Q: The target is tRNA-specific adenosine deaminase from Rickettsia bellii.

Target sequence: MREALKQAEIAFSKNEVPVGAVIVDRENQKIISKSYNNTEEKNNALYHAEIIAINEACRIISSKNLSDYDIYVTLEPCAMCAAAIAHSRLKRLFYGASDSKHGAVESNLRYFNSKACFHRPEIYSGIFAEDSALLMKGFFKKIRD

Starting binder: GNENMDMVGDAFKKNPEERQKALKKLGKAFYEEYDSPDVAIIQSLLNKYHQNKKETIEKLEKLLEELKKKQDSEEIKKIIEILEKIIEEMKKLQ

Co-folded model of the target and the binder:
């Protein structure tokens, strides 16, 4: 999670929504991919930290299946990213701050409990949640000016 | 090291509202010292303790059993010791 927060800080410095993600090999704890939210720079609403991290991990290991990997993300995944996590067969999802507006894991849709979902990761929330929440709050205060 | 064990004891001496705040601080400090997925799980469960005390204890006990099967490093032994203290204190309140 500490590296995911560093990625979120990079996004903050680039005037992106400060969300960071890392994908970790479960067996040796090696980071396979790390990313930050990059929708503004890339002019693409799909470039959430989770999507970028999943795409890079699949490329590096030459596989669509991430079942031996964990994802750490600083903010509760939205519906798009929750579905991507399920399709990638990620083993565990660790996330920080809750997102009452757009989160889809324990908030709103609760995507992994739906009948449309084939794969449910183990889910662990609230990890460094206050640090993640402060970064989000600081970002939205900054762009309001 | 021993600061985490002291923090466990101190957290459970507090009233229920202050205890939840102390458990959040404990989980964060524990994860900052032991950067492992097992401690990340403990932090997550500590943050949810007051929502469902019985379920949290059961999940922590299952994690303890799994860690004891992996008891092959000094780091894992220290994590086990702290987790045992947390579970002991939670059971005293039941």
């Amino acid at each position: 999670m500490r590296e995911a927060l560093k990625q979120a800080e990079i996004a903050f410095s680039k005037n992106e929504v400060p969300v960071g993600a890392v994908i970790v090999d479960r067996e040796n704890q090696k980071i396979i991919s790390k990313s930050y939210n990059n929708t503004e720079e890339k002019n693409n609403a799909l470039y959430h930290a989770e999507i970028i991290a999943i795409n890079e991990a699949c490329r590096i290991i030459s596989s669509k299946n991430l079942s031996d990997y964990d994802i750490y993300v600083t903010l509760e995944p939205c519906a798009m990213c929750a579905a991507a996590i399920a399709h990638s067969r990620l083993k565990r999802l660790f996330y920080g701050a809750s997102d009452s507006k757009h989160g889809a894991v324990e908030s709103n849709l609760r995507y992994f409990n739906s009948k449309a979902c084939f794969h449910r990761p183990e889910i662990y929330s609230g990890i460094f949640a206050e640090d993640s929440a402060l970064l989000m709050k600081g970002f939205f205060k900054k762009i309001r000016d | 090291g021993n600061e985490n064990m002291d923090m466990v004891g101190d957290a459970f001496k507090k009233n229920p509202e202050e205890r939840q705040k102390a458990l959040k601080k404990l989980g964060k400090a524990f994860y900052e010292e032991y950067d492992s997925p097992d401690v990340a799980i403990i932090q997550s469960l500590l943050n949810k303790y007051h929502q469902n005390k019985k379920e949290t204890i059961e999940k922590l006990e299952k994690l303890l059993e799994e860690l004891k099967k992996k008891q092959d490093s000094e780091e894992i032994k220290k994590i086990i010791e702290i987790l045992e203290k947390i579970i002991e204190e939670m059971k005293k309140l039941q």

A: The structures and all effects on binding are computed, not measured, and reflect how a structure prediction model judges the interface.

Q: What does Y31I do in the binder's second helix?

A: Y31 rests against target M1, I127 and F128 and hydrogen-bonds to the M1 backbone. The variant comes out behind the starting design in the prediction. It has no reliable bound arrangement, perhaps because isoleucine lacks the ring and hydroxyl and nothing compensates.

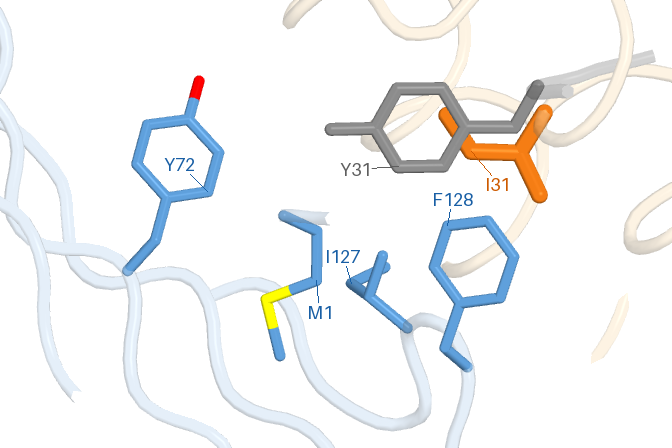
Y31I beside target M1, Y72, I127 and F128, with the old side chain gray, the new one orange and target residues blue. Dashes in these pictures mark polar contacts in a single prediction; the discussion ignores those that don't recur across predictions.

Q: And I41S, in the third helix?

A: I41 lies against target F94 and Y124. Predicted affinity decreases. The binder cannot be placed with confidence, and serine is probably too small to cover these aromatic rings.

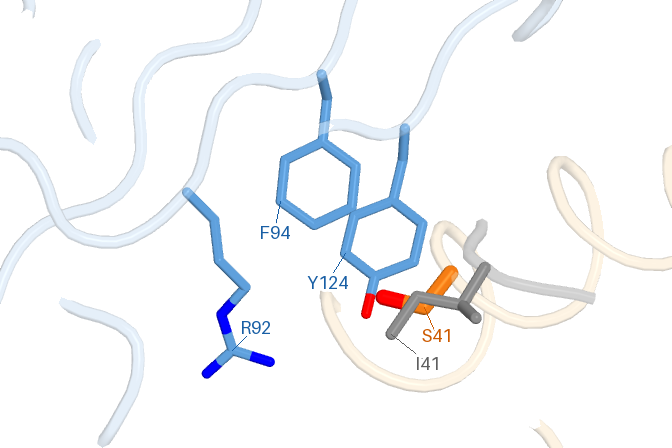
I41S with target R92, F94 and Y124.

Q: What about K48Y, further along that helix?

A: K48 forms a salt bridge with target E106 and a hydrogen bond with S125. Tyrosine is predicted to be tolerated, without gain, so the starting design remains the incumbent. Y48 finds no lasting partner, and binder E32 and D35 lose their polar links to target R2, suggesting these interactions are dispensable.

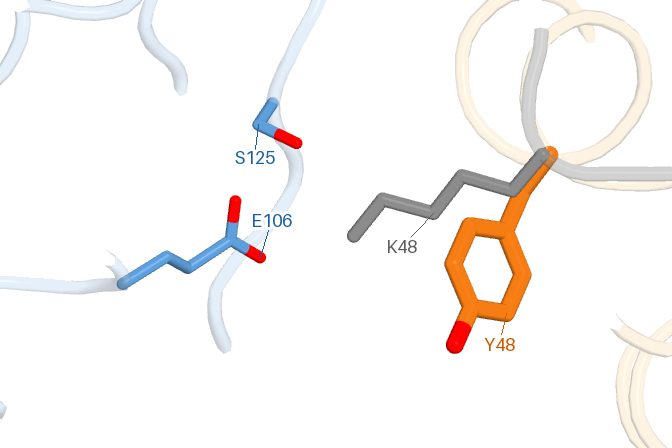
K48Y with target E106 and S125.

Q: How does I41K fare?

A: Lysine replaces the isoleucine touching target F94 and Y124, and the predicted effect is strongly negative. No dependable complex emerges. Lysine may pay to bury its charge without fitting well against the rings.

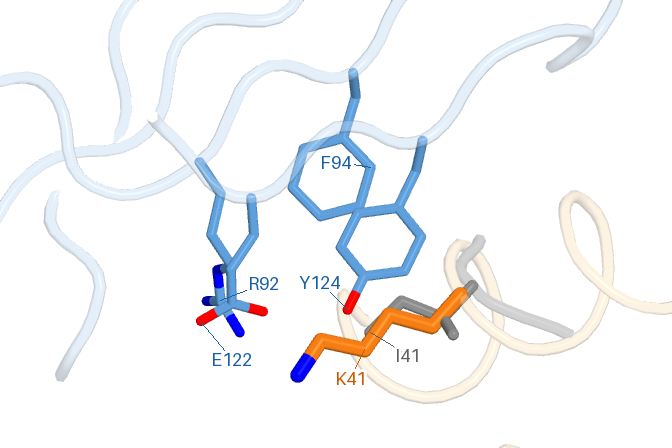
I41K near target R92, F94, E122 and Y124.

Q: What happens with S44M?

A: S44, in the third helix, touches target Y124 and hydrogen-bonds to the S125 backbone. This variant comes out far behind in the prediction. Its placement is uncertain, but methionine cannot replace the hydroxyl's bond and may be too long for a site so near the target's strand.

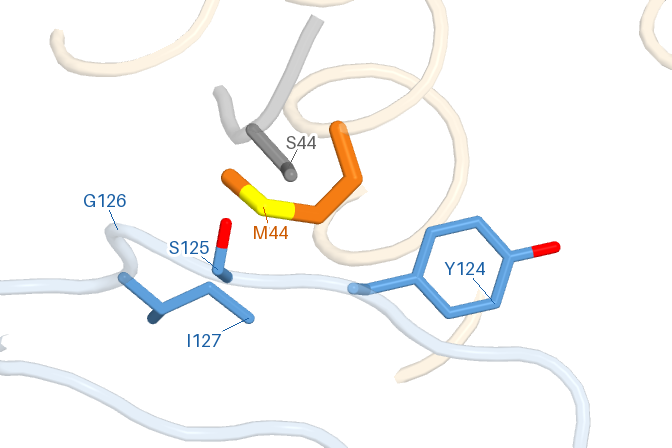
S44M alongside target Y124, S125, G126 and I127.

Q: And the pair Y31W/A40V?

A: Y31 covers target M1, I127 and F128, while A40 in the third helix meets F94. The pair is predicted to be severely damaging. No convincing binding arrangement appears. Both side chains grow, so crowding is plausible, but neither can be blamed individually.

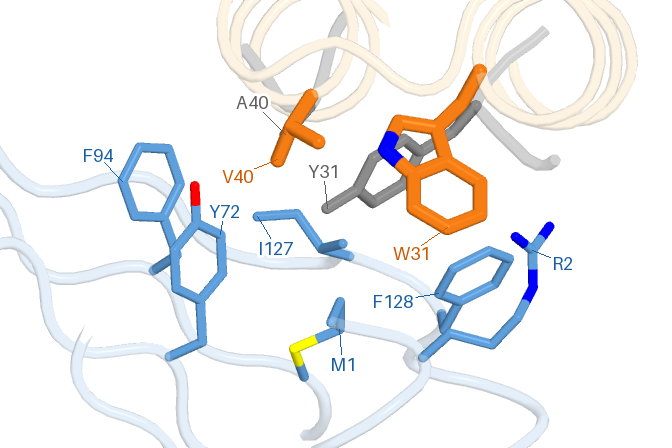
Y31W/A40V among target M1, Y72, F94, I127 and F128.

Q: What does Q43V do?

A: Q43, in the third helix, leans on target I127. Predicted affinity increases slightly, making this the incumbent. Valine keeps that contact, while binder K48 loses its hydrogen bond to target S125. A nonpolar side chain probably suits I127 better than an amide does.

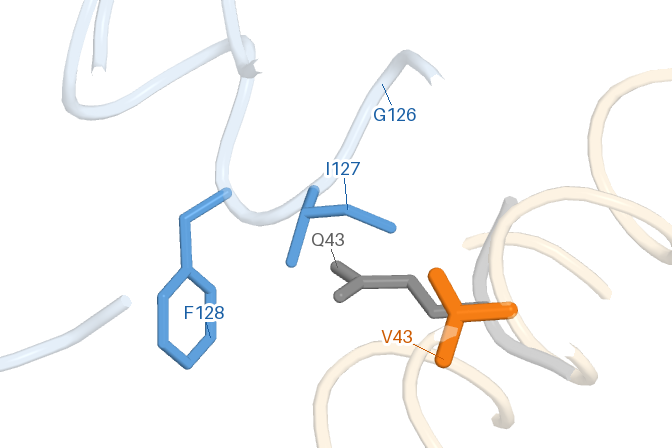
Q43V with target G126, I127 and F128.

Q: How about K28R, in the second helix?

A: K28 lies against target F128 and forms a salt bridge with D131. The predicted effect is slightly positive, and the mutation is kept alongside V43. Arginine has the same partners, so the contacts do not explain the gain, though its flat, charged tip may suit both ring and carboxylate.

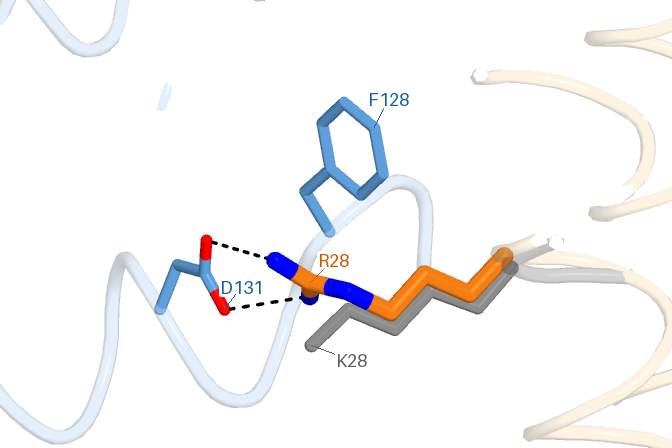
K28R beside target F128 and D131.

Q: What comes of K24I/E88K?

A: Neither K24 in the second helix nor E88 in the fifth consistently touches the target. The variant comes out slightly ahead in the prediction, and both mutations join the incumbent. The new residues make no stable contact either, leaving the cause, and each mutation's share, unclear.

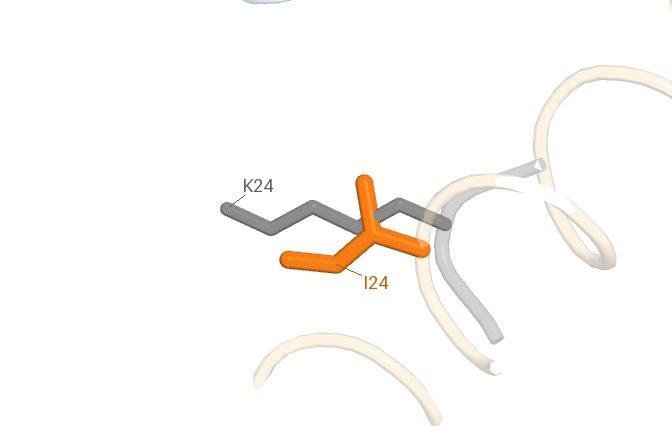
K24I, with no target residue near enough to draw.

Q: What does I41R do on this incumbent?

A: I41 still contacts target F94 and Y124. Predicted affinity is about unchanged, so isoleucine stays. Arginine lies against both rings and hydrogen-bonds to Y124, but approaches the like charge of target R92, and these effects may cancel. Its planar tip could suit the rings better than lysine's amine, although I41K is on a different background.

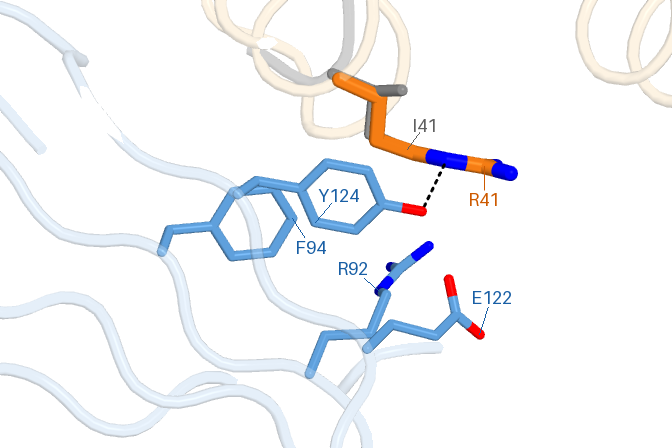
I41R near target R92, F94, E122 and Y124.

Q: And E32M/P37V?

A: E32, in the second helix, touches target F128 and hydrogen-bonds through its backbone to R2. P37, in the third, meets target Q29. Predicted affinity decreases sharply.

M32 retains both contacts, while V37 switches to target R26 and F94. Binder D35 and A40 gain contacts with target R2 and Y72 respectively, and binder D38 gains a salt bridge to R26, but V43 leaves target I127. Replacing proline might shift the helix, though neither mutation is isolated. Added contacts need not mean a better interface.

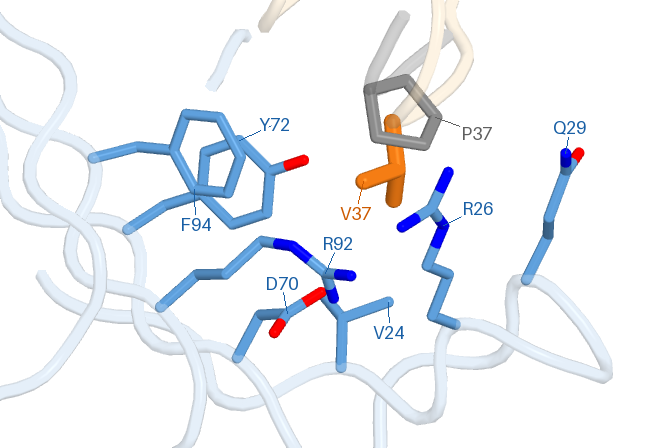
P37V with nearby target residues including R26, Q29, Y72 and F94.

Q: How does Y31A/V43Y compare?

A: Y31 spans target M1, I127 and F128, and V43 touches I127. The variant comes out about level in the prediction and is not kept. A31 retains F128 and makes a backbone hydrogen bond to target R2, while Y43 covers I127 and F128 and bonds to the F128 backbone. Binder K48 regains target S125, and binder D35 loses its R2 salt bridge. The new tyrosine may offset the missing one.

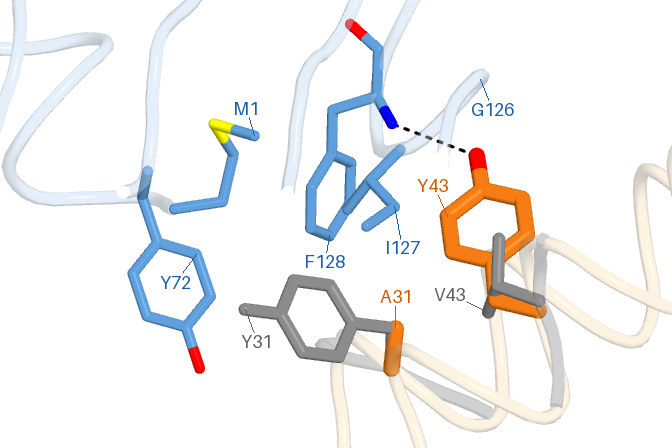
Y31A/V43Y with target M1, Y72, G126, I127 and F128.

Q: What happens with A40Y/I41Y?

A: These third-helix neighbours both touch target F94, and I41 also meets Y124. The predicted effect is strongly negative. The binder settles into no clear position, possibly because two large rings crowd this patch, though the mutations' separate effects are unknown.

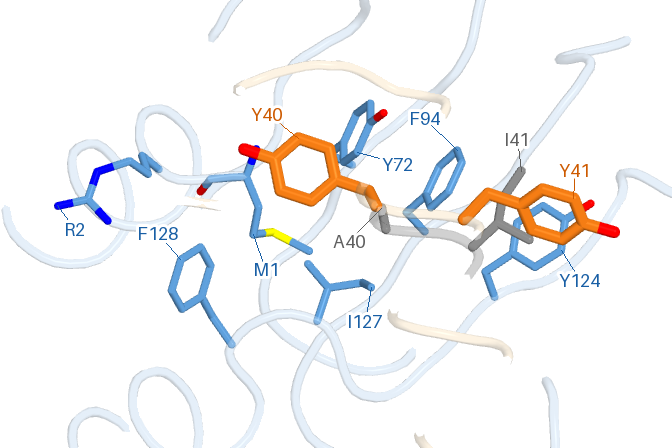
A40Y/I41Y among target residues including Y72, F94, Y124 and I127.

Q: What about K78R?

A: K78, in the fifth helix, has no regular target partner. The predicted effect is neutral, and the incumbent stands. Arginine likewise finds no partner and preserves the charge, which probably explains the indifference.

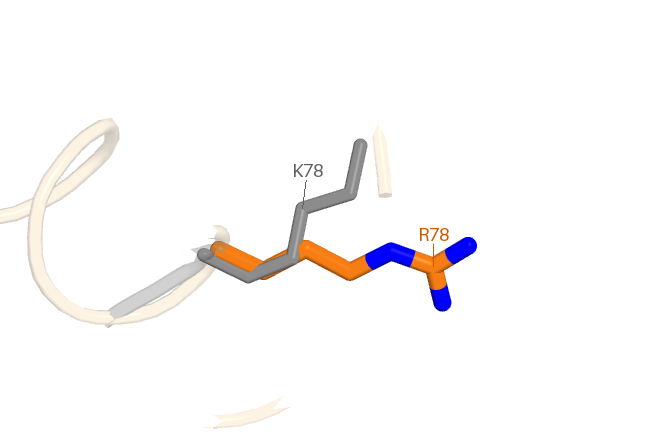
K78R, with no target residue within drawing distance.

Q: And N47S?

A: N47, in the third helix, hydrogen-bonds to the backbone of target G126. Serine is predicted to be tolerated, but offers no advantage and is not adopted. It only grazes target S125 and G126. Binder D35, S44 and K48 gain contacts with target R2, I127 and S125 respectively, while E32 slips off target F128. These small changes may balance.

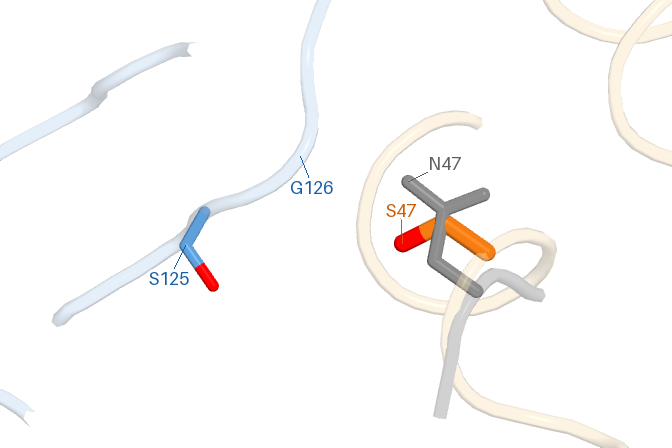
N47S beside target S125 and G126.

Q: What does V43Y do alone?

A: V43 rests on target I127. Tyrosine is predicted to be advantageous, and this variant becomes the incumbent. Y43 covers both I127 and F128 and hydrogen-bonds to the F128 backbone. That apparently outweighs two losses, binder D35's salt bridge to target R2 and binder N47's bond to target G126. Since Y31A/V43Y only draws level, Y31 seems to contribute even with Y43 present.

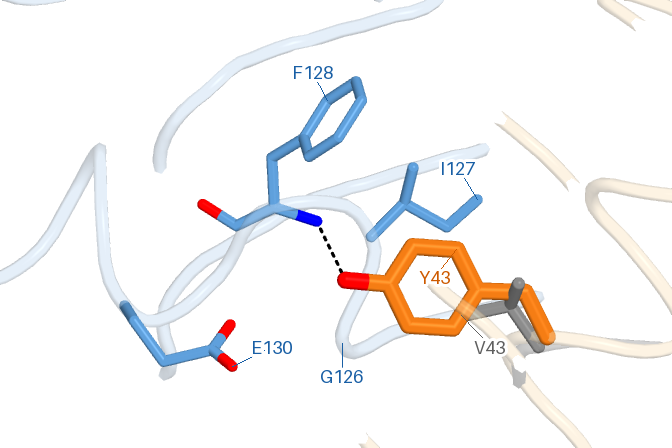
V43Y with target G126, I127, F128 and E130.

Q: Which design is best overall?

A: K24I/K28R/Q43Y/E88K comes out far ahead of the start in the prediction, with moderate confidence in its modelled interface.

Final binder: GNENMDMVGDAFKKNPEERQKALIKLGRAFYEEYDSPDVAIIYSLLNKYHQNKKETIEKLEKLLEELKKKQDSEEIKKIIEILEKIIKEMKKLQ

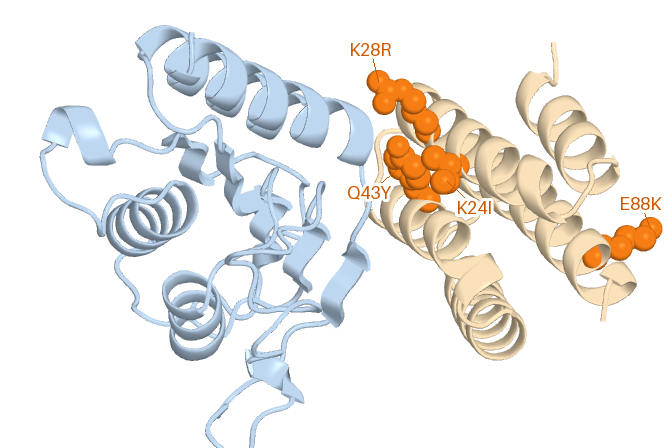
The final complex, with the target pale blue, the binder pale orange and side chains that differ from the start as orange spheres.

Q: What does this target want from a binder?

A: The predictions favor covering target I127 and F128 with tyrosines at binder positions 31 and 43, each also hydrogen-bonding to the target's backbone. Arginine is slightly preferred to lysine at 28, beside target F128 and D131. Against the strands carrying target F94, Y124 and S125, they favor keeping a small A40, a nonpolar I41 and a small, hydrogen-bonding S44. The polar links from binder D35, N47 and K48 appear less important.

They argue against isoleucine at 31, methionine at 44, and serine or lysine at 41, although arginine is tolerated there. They also disfavor enlarging position 40 together with 31 or 41, and the pair E32M/P37V.